The target is a glyoxalase/bleomycin resistance/extradiol dioxygenase family protein: MTQINPYLNFNGNCREAMTFYQQCLGGKLSLQTVGHSAMAAQVLTEPKECILHASLTRGDLLLMASDMIGPSLVKGNSVTLTINFSSETEIKQTFANLANGGQVIEPLTDMSWGALFGTLTDKFGISWMFNYDKNQM

The starting design is a minibinder of 66 residues: QSMADFMKEAFKDEDFKEQHNASEFFVKDGKPFITRKDGTIIELKDMDQEELWNLYKDAAAYQELQ

A model of the two together, with the target as the first chain:
């Protein structure tokens, strides 16, 4: 089935970011560095610690990322990653954890349609939207 | 699983080859090469570093998404 999966770009801090996301979201973190491939390390000039590919997986969740090289990274505001939660405890805890070092844009609040909803930009510049439908308890 | 295996698998895909302007990946005497669409053979160490990074990155992502 055709899917959309997020692939995040970082400019040297991919390990730190994906580790933070694992701590906030849970799941299995996989990191492939330049140094873990002898052939890649022979031909690439990037440091051996640089992340060639990273993934965070949990059930149907797949978040991918890498460090990039070349021109400076530009982070815009046109994309927001949305997490739909099945637990009030989980949305509250995850919101607080992802907000650490970042900026809360809309505090987690009861909305007129019966959901807890909030938004933030995390400390790595990624925009997130949080939703929990209380009617599904 | 080696990155050479990832590259060999990715190079079976026609869209991957078209994206990277290449027709073949092979290793000779421990050194990796690609063949361009025009038939030119290039050792990977002589490729532009940004292009080479994207080649390896895309091969690793290809394996994740299979």
């Amino acid at each position: 089935m055709t899917q959309i999966n997020p692939y995040l770009n970082f400019n040297g801090n991919c390990r730190e970011a994906m580790t933070f996301y694992q701590q906030c979201l849970g799941g299995k973190l996989s990191l492939q560095t330049v140094g873990h491939s002898a052939m890649a390390a022979q031909v690439l000039t990037e440091p051996k610690e640089c992340i060639l590919h990273a993934s965070l997986t949990r059930g149907d969740l797949l978040l991918m990322a890498s460090d990039m090289i070349g021109p400076s990274l530009v982070k815009g505001n046109s994309v927001t990653l949305t997490i739909n939660f099945s637990s009030e405890t989980e949305i509250k805890q995850t919101f607080a954890n992802l907000a650490n070092g970042g900026q809360v844009i809309e505090p987690l609040t009861d909305m007129s349609w019966g959901a807890l909803f909030g938004t933030l930009t995390d400390k790595f510049g990624i925009s997130w939207m949080f939703n929990y439908d209380k009617n599904q308890m | 699983q080696s990155m050479a295996d990832f590259m060999k698998e990715a190079f079976k895909d026609e869209d991957f080859k078209e994206q990277h302007n290449a027709s073949e990946f092979f290793v000779k005497d421990g050194k990796p090469f690609i063949t361009r669409k025009d038939g030119t053979i290039i050792e990977l160490k002589d490729m532009d570093q940004e292009e080479l990074w994207n080649l390896y990155k895309d091969a690793a992502a290809y394996q994740e998404l299979q």

The site on the target combines a largely nonpolar helix and loop patch (Met39, Ala40, Val43, Leu44) with strands bearing Tyr7, Gln32, Leu52, His53, Ser55 and Met64. The binder meets it mainly through its third helix. Binder Gln49 hydrogen-bonds to target Thr45, binder Trp53 nestles among target residues including Val34, Leu44, Leu52 and Ile69, and binder Tyr56 lies on the nonpolar patch. The rest of that helix runs over the strands. All structures and binding effects here are computed rather than measured, so they may be mistaken.

Q: What happens when Ala61→Val is made in the binder's third helix?

A: Predicted binding is improved. Alanine only grazes target Tyr7 and His53, whereas valine rests against Tyr7. Its two extra methyl groups probably cover the aromatic ring better, outweighing the loss of binder Trp53's hydrogen bond to the target Asp67 backbone and of binder Lys57's contact with target Ser66. This variant becomes the working design.

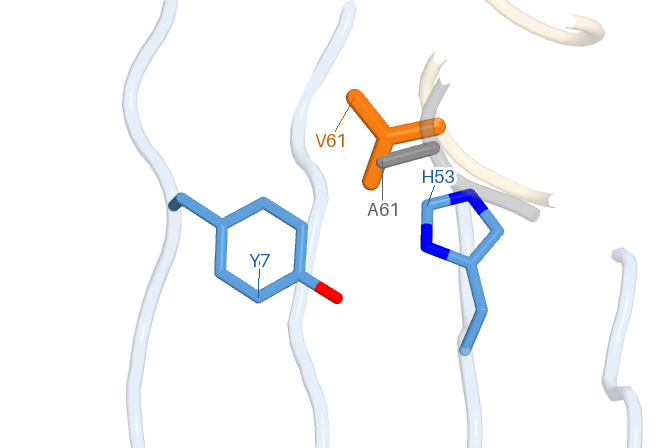
Ala61→Val is shown with the old side chain in gray, the new one in orange, and target Tyr7 and His53 in blue. In every panel, a dashed line is a polar contact in that particular model; the discussion ignores those that don't recur across predictions.

Q: How does the working design respond to Leu44→Met in a loop together with Glu64→Leu in the third helix?

A: Predicted affinity decreases sharply, and both mutations are dropped. Beforehand, binder Leu44 touches target Val43, and binder Glu64 hydrogen-bonds to target His53 and Ser55. The variant cannot be placed reliably on the target, so its contacts are unknown. Leucine's side chain cannot form those bonds, which makes position 64 a suspect, but the two effects are not separated here.

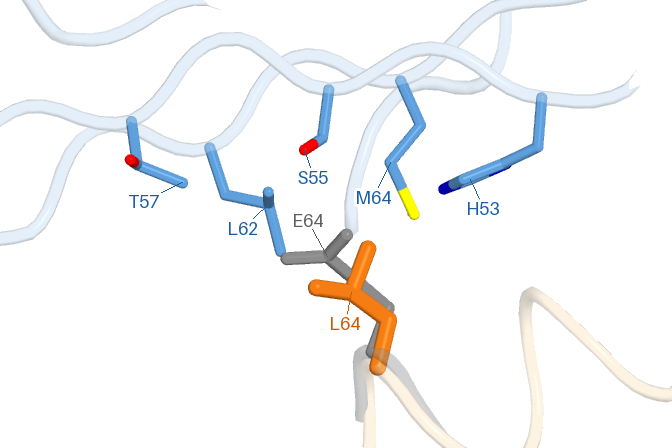
Glu64→Leu is shown with target His53, Ser55, Thr57, Leu62 and Met64.

Q: What does Phe6→Met do in the binder's first helix?

A: Predicted binding is essentially unchanged. The aromatic ring and the flexible thioether each just brush target Gln32, so there seems little to gain or lose in the exchange. The working design keeps Phe6.

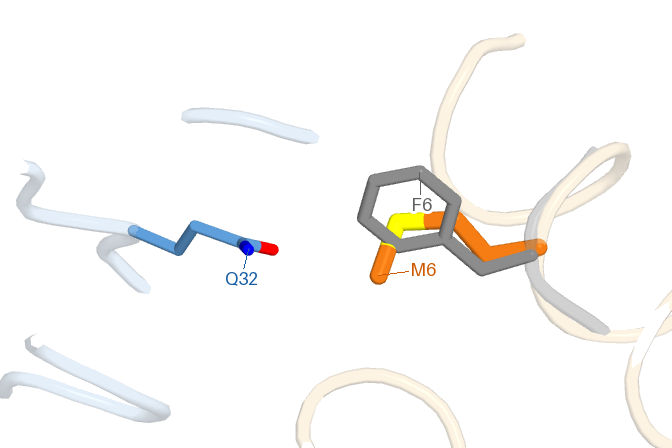
Phe6→Met appears beside target Gln32.

Q: How does Val61→Met fare in the binder's third helix?

A: It comes out behind in the prediction, so Val61 stays. Methionine keeps the contact with target Tyr7 and adds target His53, while binder Trp53 and Lys57 recover the interactions they had lost. These gains do not explain the result. One possibility is that a long, flexible chain costs more to hold in place than compact valine.

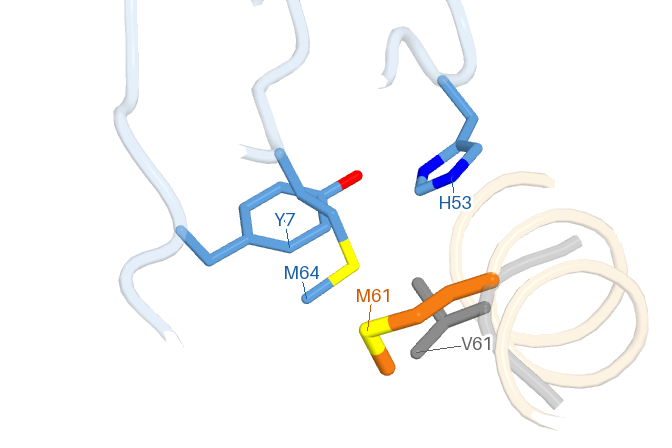
Val61→Met is drawn with target Tyr7, His53 and Met64.

Q: What is the effect of the binder mutation Glu64→Ala?

A: The variant is far less likely to bind, by the model. Glutamate's hydrogen bonds to target His53 and Ser55 give way to a methyl group that scarcely reaches His53. With nothing else mutated, this suggests that these polar strand residues need a partner long enough to reach them and able to bond with them. Glu64 is retained.

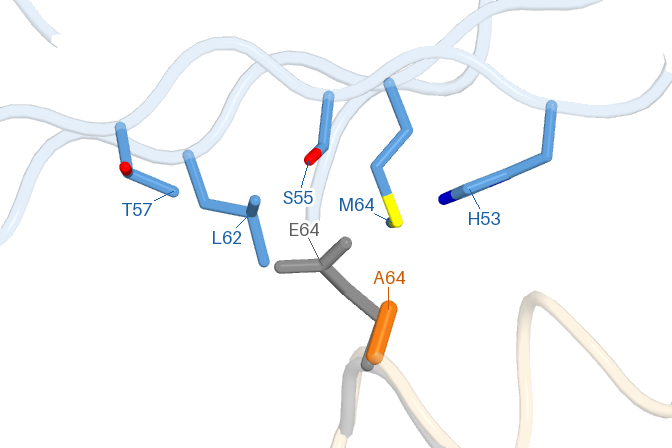
Glu64→Ala is shown near target His53, Ser55 and their neighbors.

Q: What follows from pairing Ala4→Glu in the binder's first helix with Ala60→Leu in its third?

A: Predicted affinity increases, and both mutations join the working design. Binder Ala60 contacts only target His53, while leucine spans target Gln32, Leu52 and His53. Binder position 4 goes from no consistent contact to a glancing one with target Met39. Leucine's broader nonpolar surface is the likelier cause, although neither mutation is tested alone.

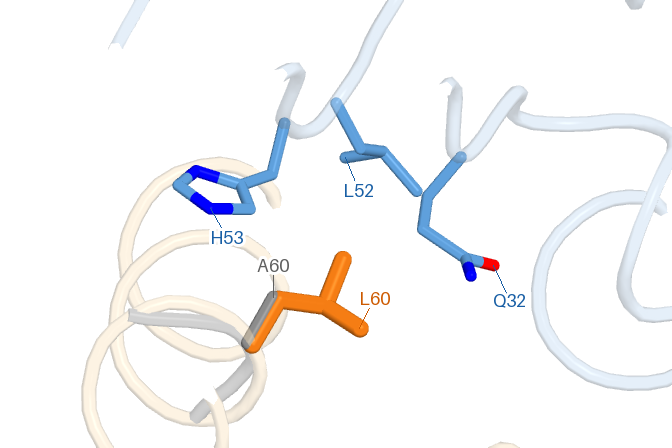
Ala60→Leu is shown among target Gln32, Leu52 and His53.

Q: Where does Glu4→Phe leave the binder?

A: Predicted binding is reduced, and Glu4 remains. Phenylalanine skims target Met39 just as glutamate does, and binder Tyr56 loses its contact with target Leu52. The mutation may simply trade a well-solvated charge for an exposed greasy ring, but the local contacts offer no clear explanation.

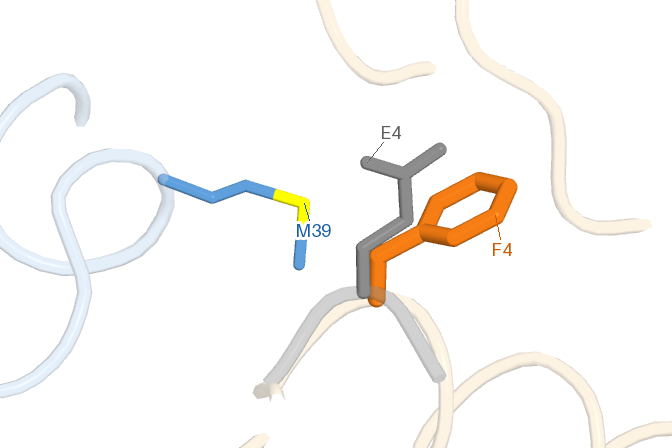
Glu4→Phe appears next to target Met39.

Q: How do Leu60→Thr and Glu64→Met perform together in the binder's third helix?

A: The pair is predicted to diminish binding and is set aside. Threonine still meets target Gln32 and Leu52 but gives up His53. Methionine lies against target Gln32 and His53, without glutamate's hydrogen bonds. Elsewhere, binder Pro32 and Leu44 leave target Val43, while contacts form with target Met39 and Gln42. The new packing may partly offset the missing bonds, though each mutation's share is unknown.

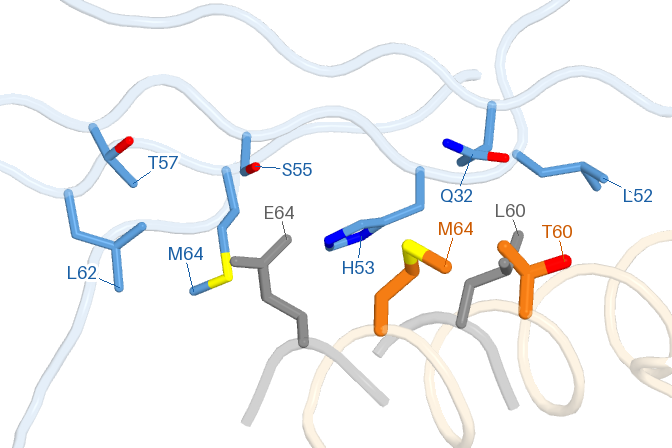
Leu60→Thr and Glu64→Met are drawn with target residues including Gln32, Leu52, His53 and Ser55.

Q: What comes of Tyr56→Leu combined with Lys57→Trp, midway along the same binder helix?

A: This variant falls far behind in the prediction, and neither mutation is kept. Leucine holds on to target Ala40 and Leu44 but lacks tyrosine's contacts with target Val43 and Leu52. Tryptophan leans on target Tyr7 as lysine does, adding a hydrogen bond to it and a contact with target Leu52. However, binder Val61 loses target Tyr7, and binder Trp53 loses target Asp67. The bulky indole may displace its neighbors, though either mutation could contribute.

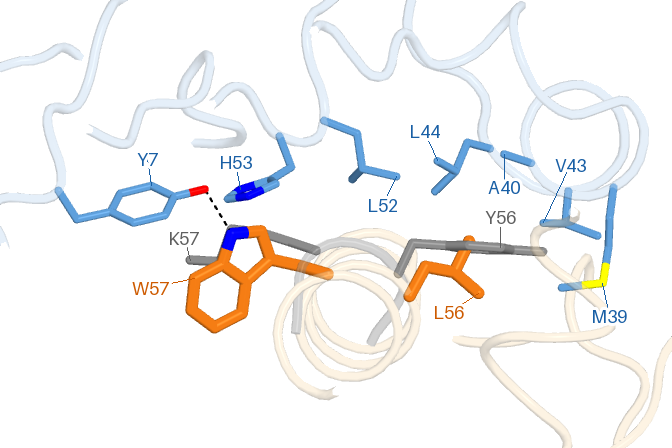
Tyr56→Leu and Lys57→Trp are shown with target residues including Tyr7, Ala40, Val43, Leu44 and Leu52.

Q: What does the model make of Tyr56→Met in the binder?

A: It comes out ahead in the prediction, and Met56 is carried forward. Methionine preserves tyrosine's contacts with target Ala40, Val43 and Leu44, and exchanges target Leu52 for Met39. Binder Met3 also shifts from target Ser37 to Met39. A nonpolar chain that reaches across the whole helical patch, with no hydroxyl to accommodate, plausibly suits this greasy surface.

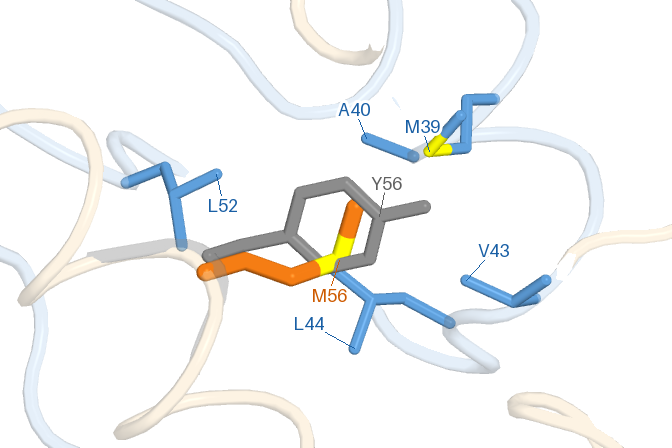
Tyr56→Met is shown against target Met39, Ala40, Val43, Leu44 and Leu52.

Q: How does Lys57→Phe affect the working design?

A: Predicted binding is greatly reduced, so Lys57 stays. Phenylalanine maintains the contact with target Tyr7 and adds target Ser66. Yet binder Trp53 loses both its packing and its backbone hydrogen bond with target Asp67, which the working design makes at this stage. Both variants with an aromatic residue at binder position 57 thus disturb Trp53, suggesting that slender, charged lysine fits where a ring does not.

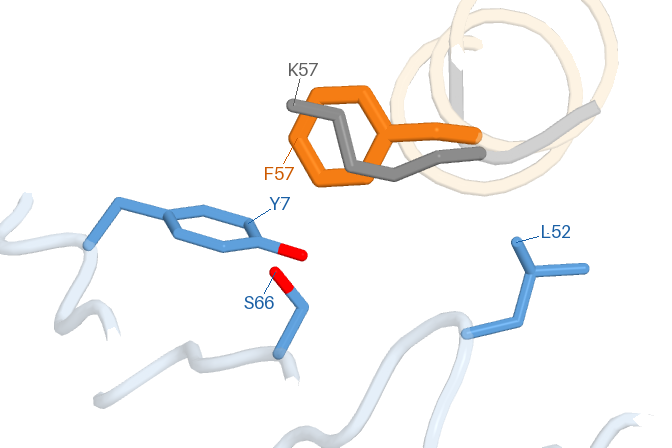
Lys57→Phe is drawn with target Tyr7, Leu52 and Ser66.

Q: What happens with Glu64→His in the binder?

A: Predicted affinity decreases steeply, and the mutation is discarded. Histidine still hydrogen-bonds to target Ser55 but no longer to target His53. Polarity alone therefore seems insufficient, perhaps because a rigid imidazole cannot engage both partners as glutamate's forked tip does.

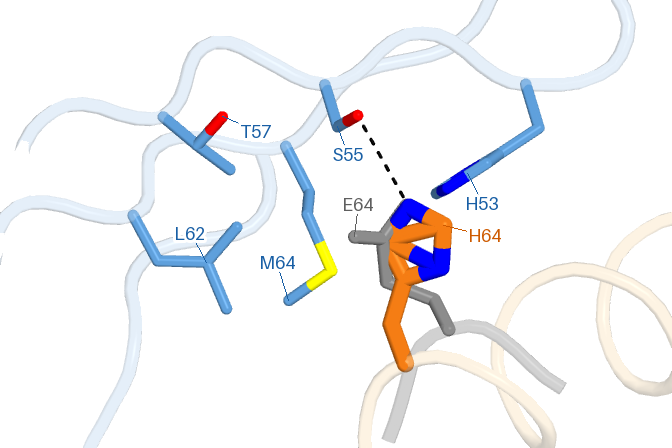
Glu64→His appears with target His53, Ser55 and nearby residues.

Q: How does Glu4→Met compare with the working design?

A: The two are about level in the prediction, and Glu4 is kept. Methionine, like glutamate, makes only faint contact with target Met39. The negative charge appears dispensable, so its removal is unlikely to account by itself for the earlier phenylalanine result.

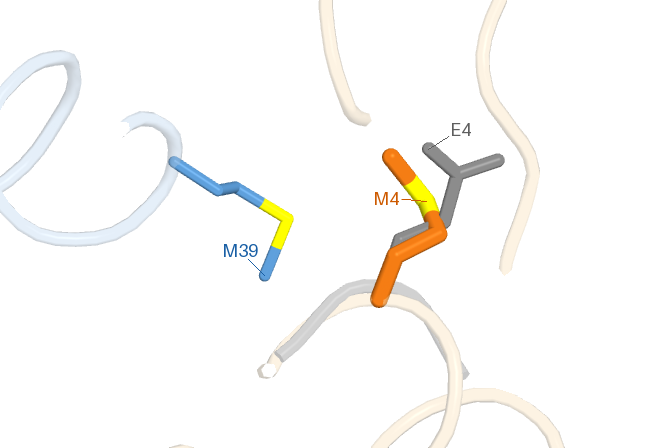
Glu4→Met is shown beside target Met39.

Q: What does Glu50→Leu do near the start of the binder's third helix?

A: The variant is about as likely to bind, by the model. Either side chain rests on target Ile69, presumably through its hydrocarbon portion. Binder Trp53 stops packing against target Asp67, so that loss alone probably cannot explain the results at binder position 57. Glu50 stays.

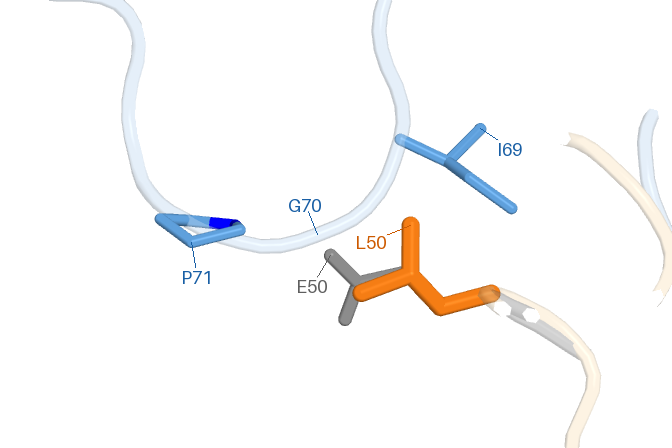
Glu50→Leu is drawn with target Ile69, Gly70 and Pro71.

Q: What is the result of making Met56→Leu and Glu64→Gln together in the binder?

A: Predicted binding is practically unchanged, and neither is adopted. Leucine keeps target Ala40 and Leu44, trading target Met39 and Val43 for Leu52. Glutamine reproduces glutamate's hydrogen bonds to target His53 and Ser55. Unless the mutations offset each other, this implies that bonding to both partners matters more than carrying a charge.

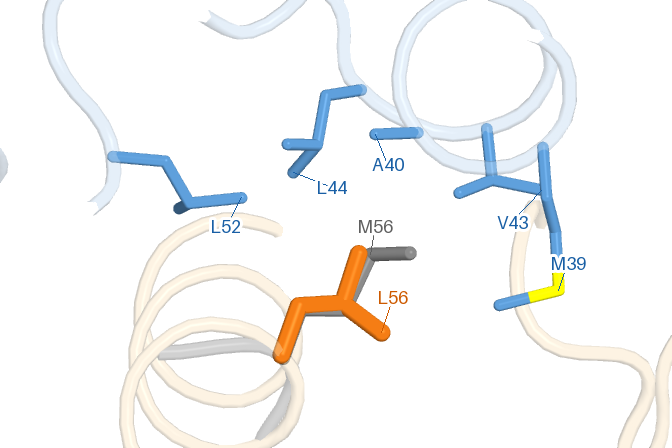
Met56→Leu is shown with target Met39, Ala40, Val43, Leu44 and Leu52.

Q: How does the binder fare with Lys8→Arg in its first helix and Met56→Phe in its third?

A: Predicted affinity stays about the same. Neither residue at binder position 8 has a lasting contact with the target. Phenylalanine covers target Met39, Ala40, Val43 and Leu44 just as methionine does, consistent with a patch that accepts several nonpolar shapes. The working design retains Lys8 and Met56.

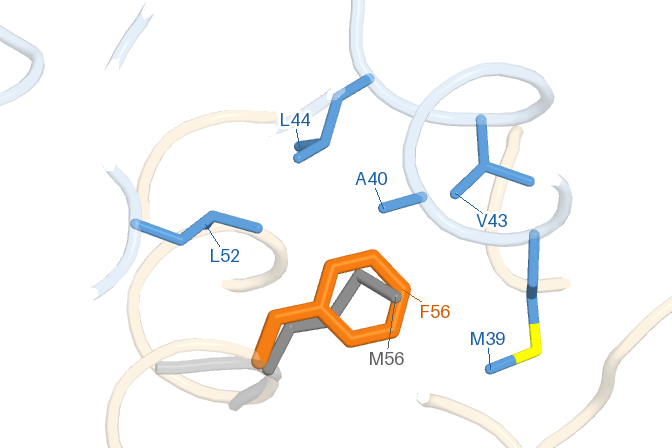
Met56→Phe appears against target Met39, Ala40, Val43, Leu44 and Leu52.

Q: What is the effect of Leu44→Val in a binder loop?

A: It comes out roughly even in the prediction, and the binder keeps Leu44. The shorter valine still reaches target Val43, which may be all this position needs. Binder Pro32 loses its own contact with Val43 at no evident cost.

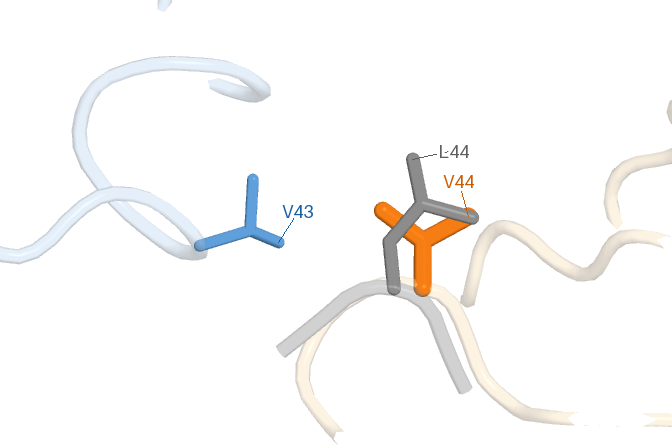
Leu44→Val in the binder is shown beside target Val43.

The best design overall carries Ala4→Glu, Tyr56→Met, Ala60→Leu and Ala61→Val. Its interface is modelled with confidence, and it comes out far ahead of the starting design in the prediction. Its sequence is: QSMEDFMKEAFKDEDFKEQHNASEFFVKDGKPFITRKDGTIIELKDMDQEELWNLMKDALVYQELQ

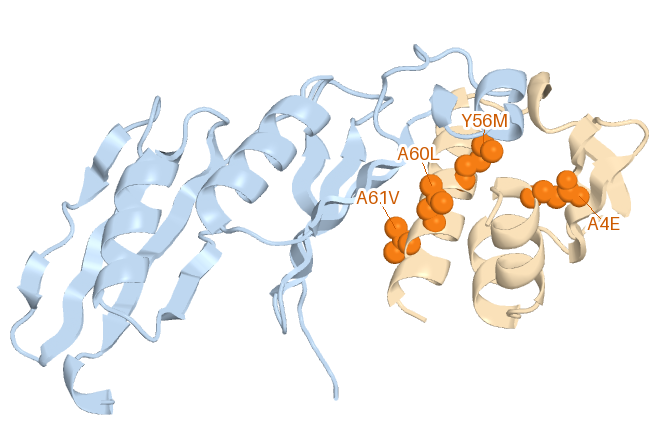
The final complex shows the target in pale blue and the binder in pale orange, with side chains that differ from the start as orange spheres.

For this target, the predictions favor a binder helix that offers nonpolar side chains through its middle and hydrogen bonds toward either end. Binder Gln49 bonds to target Thr45 and the Val43 backbone, and binder Trp53 makes the broadest contact, though neither is tested by mutation. Binder position 56 suits methionine on the target's nonpolar patch, with leucine and phenylalanine tolerated in paired variants. Over the strands, the model favors compact valine at binder position 61 and, on the evidence of paired mutations, leucine at 60. Binder position 64 calls for a side chain that hydrogen-bonds to both target His53 and Ser55, meaning glutamate or probably glutamine.

The predictions argue against giving up either of those bonds, and against an aromatic ring in place of binder Lys57, methionine at binder position 61 or phenylalanine at position 4. The swaps at binder positions 6, 8 and 50, like valine at 44, make little predicted difference. Added contacts are an unreliable guide by themselves: the favored side chains appear to match the local chemistry of the target while leaving room for their neighbors.